The target was a leucine-rich repeat-containing N-terminal plant-type domain-containing protein from Citrus, possibly just one domain of it. The site lay near the C-terminal end of this sequence, where a strand runs beside loops and a short helix.

Target sequence: MNTLDLGFNKLQGPLPVPSSVSIYSYLVSNNQLTGEIPIQTCSLNGLHALDLSYNNLSGMLPECLGNFSVELSSLKLQANNFYGIIPQTFMNGTNLMMIDFSDNSLQGRVPKSLANCVELKFLNLGDNQITDVFPSCFLHVLHA

The starting design, a 75-residue minibinder: MDGERIRLIFQNERRMFMAVKDTAAEAVEFVRERFGSEALAERLRALLDRAARDPRRRSQSFEGEGYRINVAVSR

Co-folded model of the target and the binder:
Amino acid sequence: MNTLDLGFNKLQGPLPVPSSVSIYSYLVSNNQLTGEIPIQTCSLNGLHALDLSYNNLSGMLPECLGNFSVELSSLKLQANNFYGIIPQTFMNGTNLMMIDFSDNSLQGRVPKSLANCVELKFLNLGDNQITDVFPSCFLHVLHA
Amino acid sequence: MDGERIRLIFQNERRMFMAVKDTAAEAVEFVRERFGSEALAERLRALLDRAARDPRRRSQSFEGEGYRINVAVSR
């Protein structure tokens, strides 16, 4: 398993994206990174874990975020300056188990497509500008 | 049947998160540890015990620790 762990450093400037190497985990938490998530991040299609938490990243979340890697199980963007809506691109057949987008400036509603992440065990959207209403599909017992 | 899932949704004015547990014991322990509250854990235990015996109680809500807590038990 190939893990690139750059967490808890003093990295500045834009998020570096590994070239075409098939990596398992990309962990870059607790740095001083700025700018948007580069679209090249979506080329990491074998990724199981992406942790960009506790940086100064900004901009909108890329549309591919919910579907770029079917292997992705952990997606952590907590404590950045992301804004805009959460994309409606989460799909069945992914392995997402943990999503933390808390402590950003995200807006709009909880995307209904997150219900497609049938393996999801933890979701945190707090400390944003999202409405407090979870879609009804998260609250009823009629879906498996 | 071990296929049941316990969905816990915690909401207040600033906070909003969901956790899914595979057993009542795991759900109760999550609440005990996260909130440091034996009282909340015991309320959840009692609620889940009732849900196991009565299908009409598999989706319930209550208030505690500053949250509206929604509990849904599903397959």

All structures and outcomes here were computed, so every statement about binding is a prediction and none is a measurement. Below, residues numbered up to 75 are the binder's, and higher numbers are the target's.

At the start, the binder's second strand made backbone hydrogen bonds along the target from Lys121 to Gly126. Its first and fourth strands reached the hydrophobic area around Phe134, Phe138 and Leu139, and the loop before its second strand met Asp127.

Trial 1 swapped glutamine 11 to leucine, arginine 14 to lysine and methionine 16 to glycine. Gln11 had hydrogen-bonded to the backbone of the target's Asp132, Arg14 had formed a salt bridge with Asp127, and Met16 had rested against Leu125, Asp132 and Phe134. The variant came out far behind the start in the prediction, with no reliable placement on the target. Glycine removes a packing side chain and tends to loosen a strand, but the other swaps may have contributed.

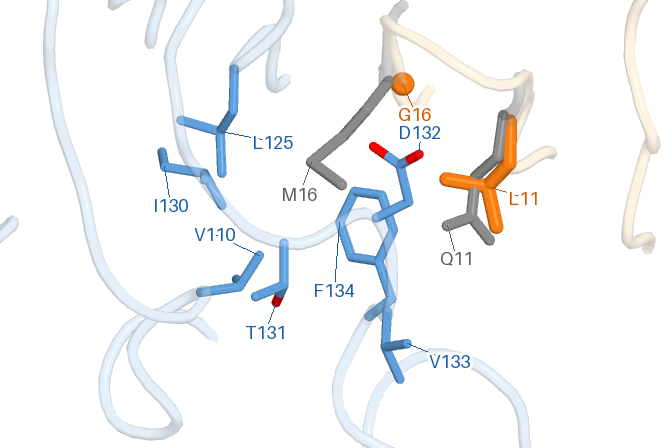
Methionine 16 to glycine and glutamine 11 to leucine, overlaid on the earlier pose near Leu125, Asp132 and Phe134, with old side chains gray, new ones orange and target residues blue. Each close-up shows one of several predicted models, with close polar atoms joined by dashes; the text counts only contacts that most of the models share.

Trial 2 changed isoleucine 9 to leucine in the first strand, where it touched the target's Phe134 and Leu139. This was a better predicted binder and became the best design so far. Leu9 kept the same partners, while Met16 gained contact with Val110 and Val133. Moving the side chain's branch farther from the backbone may have let the neighboring hydrophobic groups settle together.

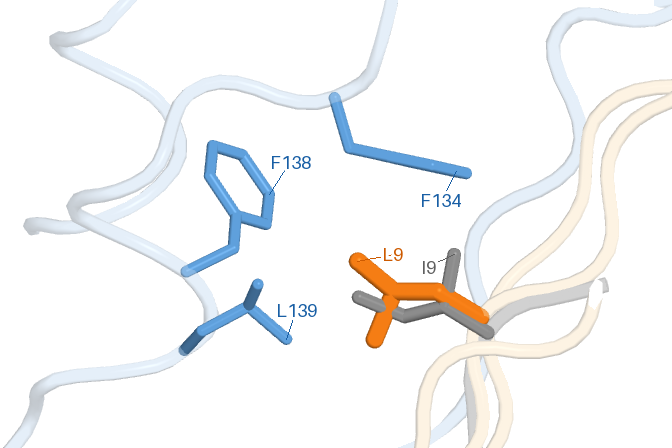
Isoleucine 9 to leucine, beside Phe134, Phe138 and Leu139.

Trial 3 combined arginine 7 to valine, valine 20 to arginine and alanine 72 to valine. Arg7 had grazed Phe138 and Val141, Val20 had lain against Lys121, and Ala72, in the fourth strand, had just reached Leu139. In the prediction it fell behind the best design so far. Val7 found no lasting partner, though Val72 reached His143. Arg20 kept the backbone bond to Lys121 but brought positive charge close to that lysine, a plausible but untested cause.

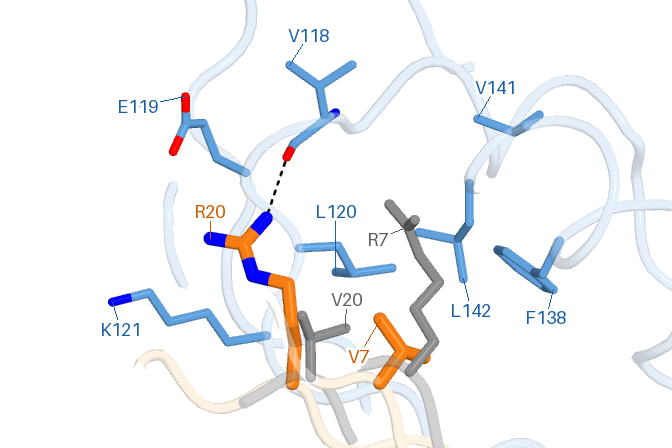
Valine 20 to arginine and arginine 7 to valine, with Lys121, Phe138 and Val141.

Trial 4 took arginine 7 to valine, methionine 16 to lysine and methionine 18 to valine. Arg7 was only lightly engaged, whereas Met16 sat among the target's Val110, Leu125, Val133 and Phe134, and Met18 among Leu120, Leu123, Phe134 and Phe138. The result was a much poorer predicted binder, lacking a dependable pose. Placing a charge in one hydrophobic spot while shortening the side chain in the other probably undermined the packing.

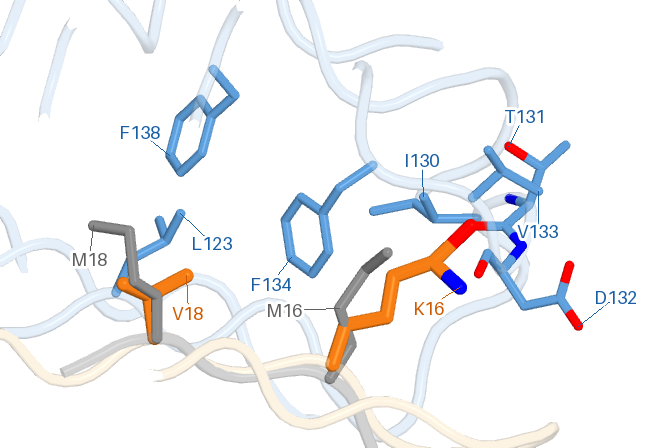
Methionine 16 to lysine and methionine 18 to valine, near Leu123, Val133, Phe134 and Phe138.

Trial 5 made the single swap of methionine 16 to leucine, in that cluster of Val110, Leu125, Val133 and Phe134. It came out behind in the prediction. Leu16 retained the backbone bonds to Leu125 and Gly126 and picked up Ile130, but lost Val110 and Val133. Leucine is hydrophobic too, so the likely difference was methionine's longer, more flexible reach.

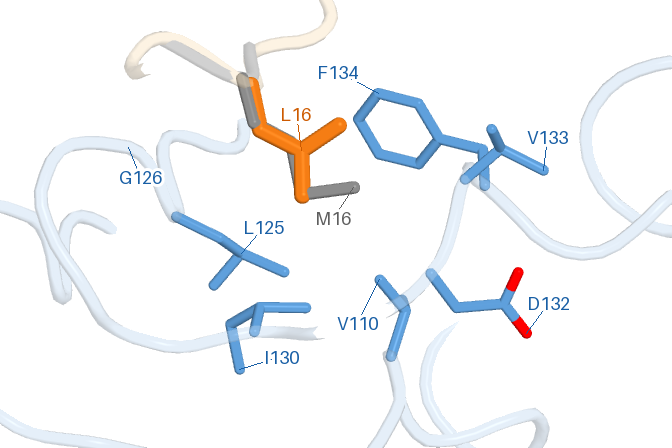
Methionine 16 to leucine, among Val110, Leu125, Ile130, Val133 and Phe134.

In trial 6, methionine 18 went to alanine, at the second-strand position facing Leu120, Leu123, Phe134 and Phe138. This put the variant far behind in the prediction, and no trustworthy complex emerged. Alanine can still make backbone hydrogen bonds, so the loss probably came from emptying the space between the target's hydrophobic side chains.

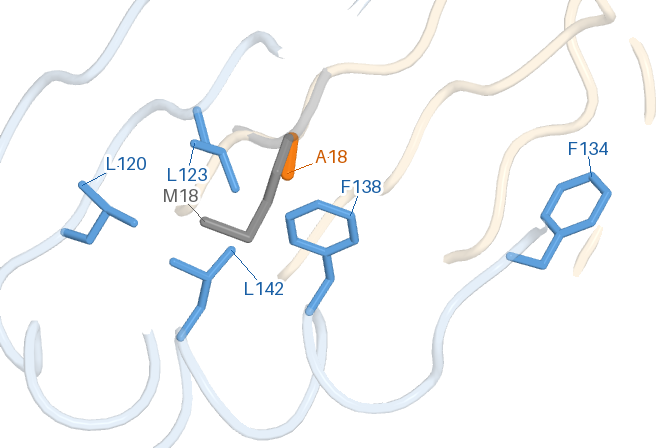
Methionine 18 to alanine, facing Leu120, Leu123, Phe134 and Phe138.

Trial 7 swapped phenylalanine 10 to leucine, glutamine 11 to leucine and valine 20 to isoleucine. Phe10 had brushed Phe134, Gln11 had bonded to the Asp132 backbone and touched Val133, and Val20 had contacted Lys121. A far poorer predicted binder resulted, with its position on the target uncertain. Leucine cannot replace glutamine's side-chain hydrogen bond, which may have mattered, although that swap was never tested alone.

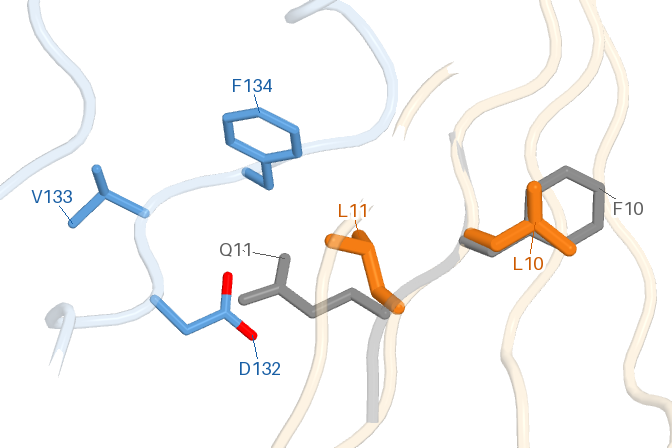
Glutamine 11 to leucine and phenylalanine 10 to leucine, by Asp132, Val133 and Phe134.

Trial 8 brought together arginine 5 to leucine, arginine 14 to glutamine and valine 20 to tryptophan. The old residues had supplied, respectively, a hydrogen bond to the Val118 backbone, the Asp127 salt bridge and packing against Lys121. The prediction left this variant far behind and could not dock it convincingly. Lost polar bonds or crowding by the large tryptophan could each have been responsible.

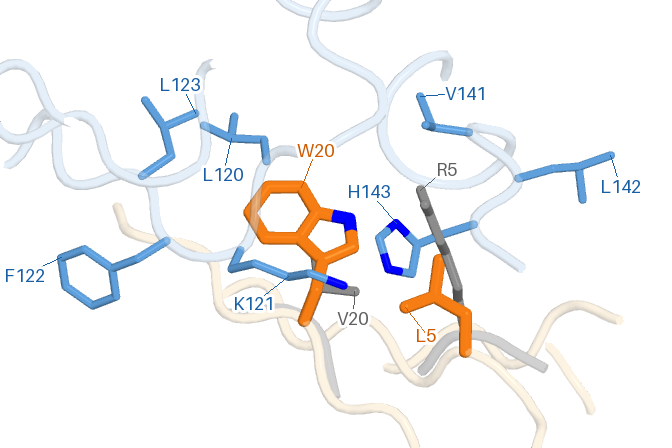
Valine 20 to tryptophan and arginine 5 to leucine, with Leu120, Lys121, Phe122 and His143.

Trial 9 changed arginine 7 to methionine, arginine 14 to phenylalanine and methionine 16 to glutamine. Arg7 had skimmed Phe138 and Val141, Arg14 had paired with Asp127, and Met16 had occupied the cluster around Leu125. It was a much poorer predicted binder, without a settled pose. The chemistry seemed mismatched twice over, with an aromatic ring offered to an acid and a polar amide to a hydrophobic surface.

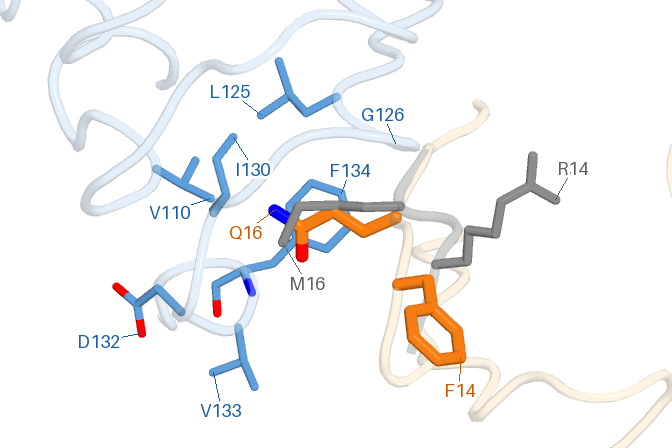
Methionine 16 to glutamine and arginine 14 to phenylalanine, overlaid on the earlier pose near Val110, Leu125 and Phe134.

Trial 10 took arginine 15 to serine, phenylalanine 17 to arginine and methionine 18 to alanine. Arg15 had formed its own salt bridge with Asp127, Phe17 had lain on Phe122 and Asn124, and Met18 had filled the space by Leu123. The variant landed far behind in the prediction, with no credible binding mode. Ala18 had done that alone, so little could be learned about the other swaps.

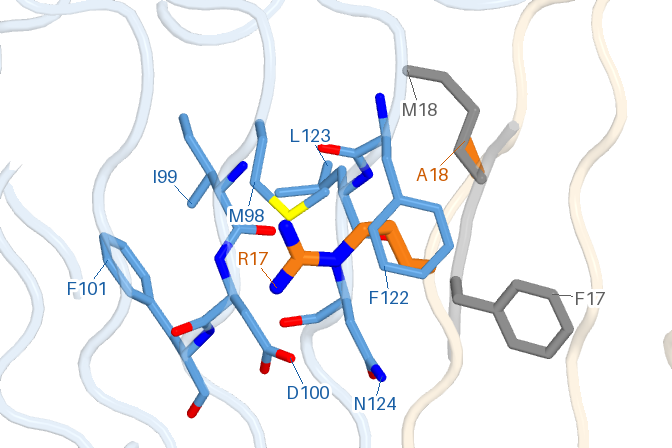
Methionine 18 to alanine and phenylalanine 17 to arginine, overlaid on the earlier pose by Phe122, Leu123 and Asn124.

Trial 11 swapped arginine 7 to phenylalanine, leucine 9 to aspartate and arginine 15 to glutamine. Arg7 had lightly met Phe138 and Val141, Leu9 had pressed against Phe134 and Leu139, and Arg15 had paired with Asp127. This gave a far poorer predicted binder that could not be placed with confidence. Asp9 was the likeliest cause, since burying a carboxylate among hydrophobic groups is costly.

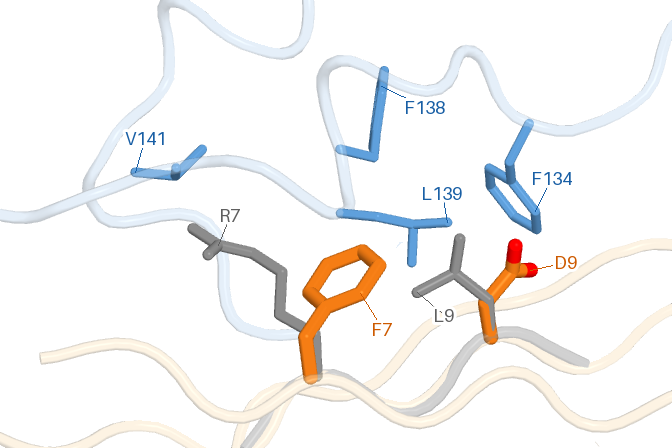
Leucine 9 to aspartate and arginine 7 to phenylalanine, overlaid on the earlier pose near Phe134, Phe138 and Leu139.

Trial 12 combined arginine 7 to valine, arginine 34 to lysine and asparagine 70 to glutamine. All had been marginal contacts: Arg7 with Phe138 and Val141, Arg34 (in the binder's first helix) with Phe122, and Asn70 with Leu139. The variant came out ahead in the prediction and replaced the Leu9 design as the best so far. Val7 now rested against Leu142, Lys34 had no consistent partner, and Gln70 still only grazed Leu139. The new hydrophobic contact may have helped, but no swap could be credited individually.

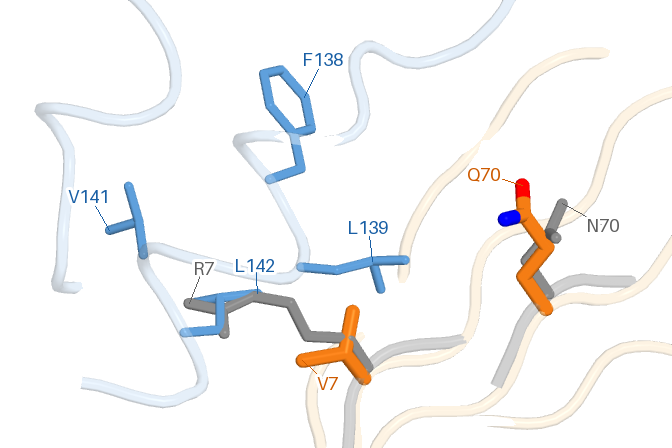
Arginine 7 to valine and asparagine 70 to glutamine, with Phe138, Leu139 and Leu142.

Trial 13 changed only phenylalanine 17 to methionine, where the ring had covered the target's Phe122 and Asn124. It was a poorer predicted binder than the best design so far. Met17 touched the same residues, so the contacts did not explain the drop. A flat, rigid ring may simply have fitted that surface better.

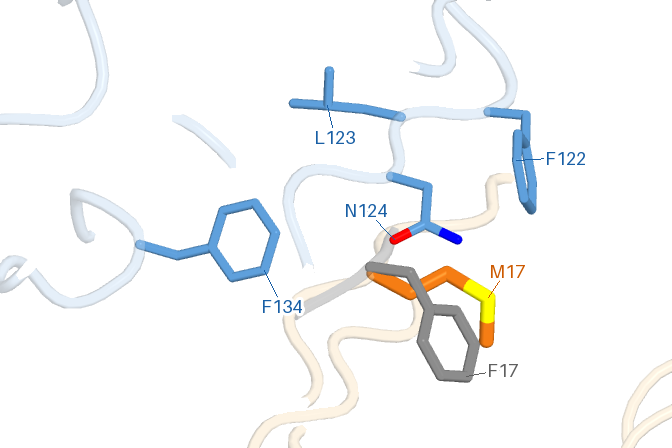
Phenylalanine 17 to methionine, against Phe122 and Asn124.

Trial 14 made the swaps valine 7 to arginine, methionine 16 to leucine and lysine 34 to aspartate. Val7 had touched Leu142, Met16 had sat in its usual cluster, and Lys34 had made no regular contact. The combination fell behind in the prediction. Arg7 bonded to the Phe138 backbone and Asp34 stayed unengaged, while Leu16 again traded Val110 and Val133 for Ile130. Backbone bonding from Leu16 to Gly126 was absent, and the Gln11–Asp132 bond and Arg15–Asp127 bridge also disappeared. Given trial 5, Leu16 was the main suspect.

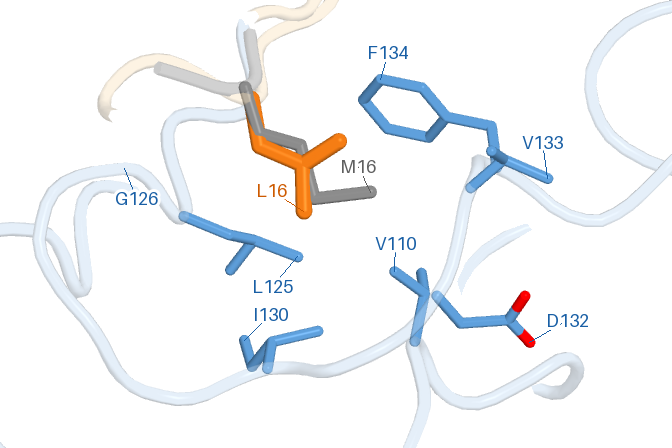
Methionine 16 to leucine, with Val110, Leu125, Gly126, Ile130 and Val133.

Trial 15 applied methionine 16 to leucine alone to the design from trial 12, where Met16 still contacted Val110, Leu125, Val133 and Phe134. Once more the outcome was a poorer predicted binder. Leu16 preserved the backbone bonds but packed only against Leu125 and Phe134. The repeated loss of Val110 and Val133 supported the idea that this position needed reach.

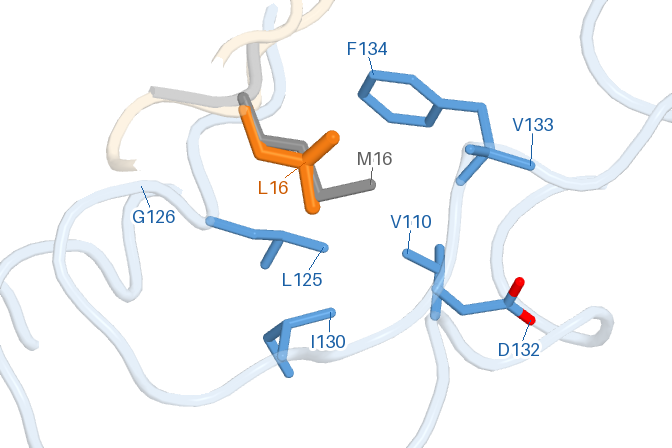
Methionine 16 to leucine, near Val110, Leu125, Val133 and Phe134.

Trial 16 swapped valine 7 to arginine, arginine 15 to asparagine and alanine 19 to leucine. Val7 had lain against Leu142, Arg15 had bridged to Asp127, and Ala19, in the second strand, had brushed Lys121. This variant moved ahead in the prediction and was kept. Arg7 hydrogen-bonded to the Phe138 backbone and His143 and leaned on Leu139, whereas Asn15 only skimmed Gly126, and Leu19 skimmed Lys121 and Phe122. Elsewhere, Gln11 gained a bond to the Phe134 backbone, Met16 reached Ile130 and Gln70 settled against Leu139. These gains apparently outweighed the lost salt bridges, from Arg15 to Asp127 and Asp22 to Lys121, though each swap's share remained unknown.

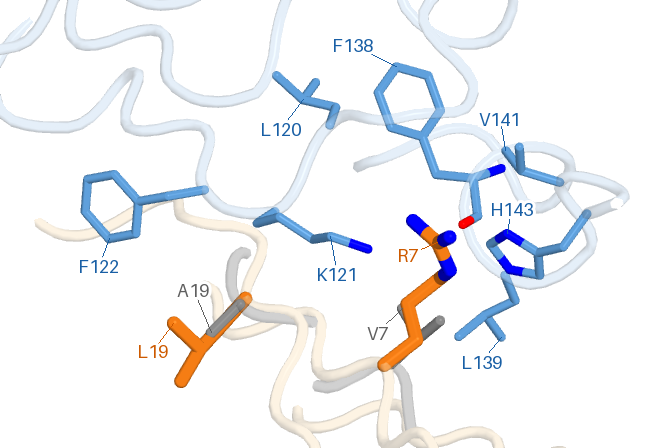
Valine 7 to arginine and alanine 19 to leucine, with Lys121, Phe122, Phe138, Leu139 and His143.

The design from trial 16 was the best overall, a far better predicted binder than the start, with a confidently modelled interface. It carried Leu9, Asn15, Leu19, Lys34 and Gln70, with the original Arg7 restored.

Final sequence: MDGERIRLLFQNERNMFMLVKDTAAEAVEFVREKFGSEALAERLRALLDRAARDPRRRSQSFEGEGYRIQVAVSR

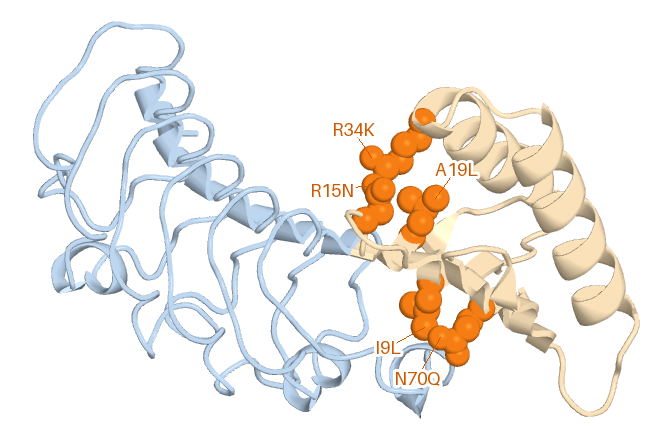
The whole final complex, with the target pale blue, the binder pale orange and side chains that differ from the start as orange spheres.

For this target, the predictions favored a binder strand paired backbone to backbone along Lys121 to Gly126 and anchored by long hydrophobic side chains. Single swaps gave the clearest evidence: methionine was preferred to leucine at binder position 16, reaching Val110 and Val133, and to alanine at 18, by Leu123 and Phe134. Leucine outdid isoleucine at 9, against Phe134 and Leu139, and phenylalanine outdid methionine at 17, by Asn124.

Around that core, with support only from combined swaps, the predictions favored keeping Gln11 for hydrogen bonds to the target's backbone, Arg14 for Asp127 and a compact valine at 20 beside Lys121. Position 7 accepted valine or arginine depending on context, and the Arg15 salt bridge was dispensable. The changes to avoid were shortening either methionine and, less certainly, putting polar or charged groups at 9 or 16, or bulk or positive charge at 20.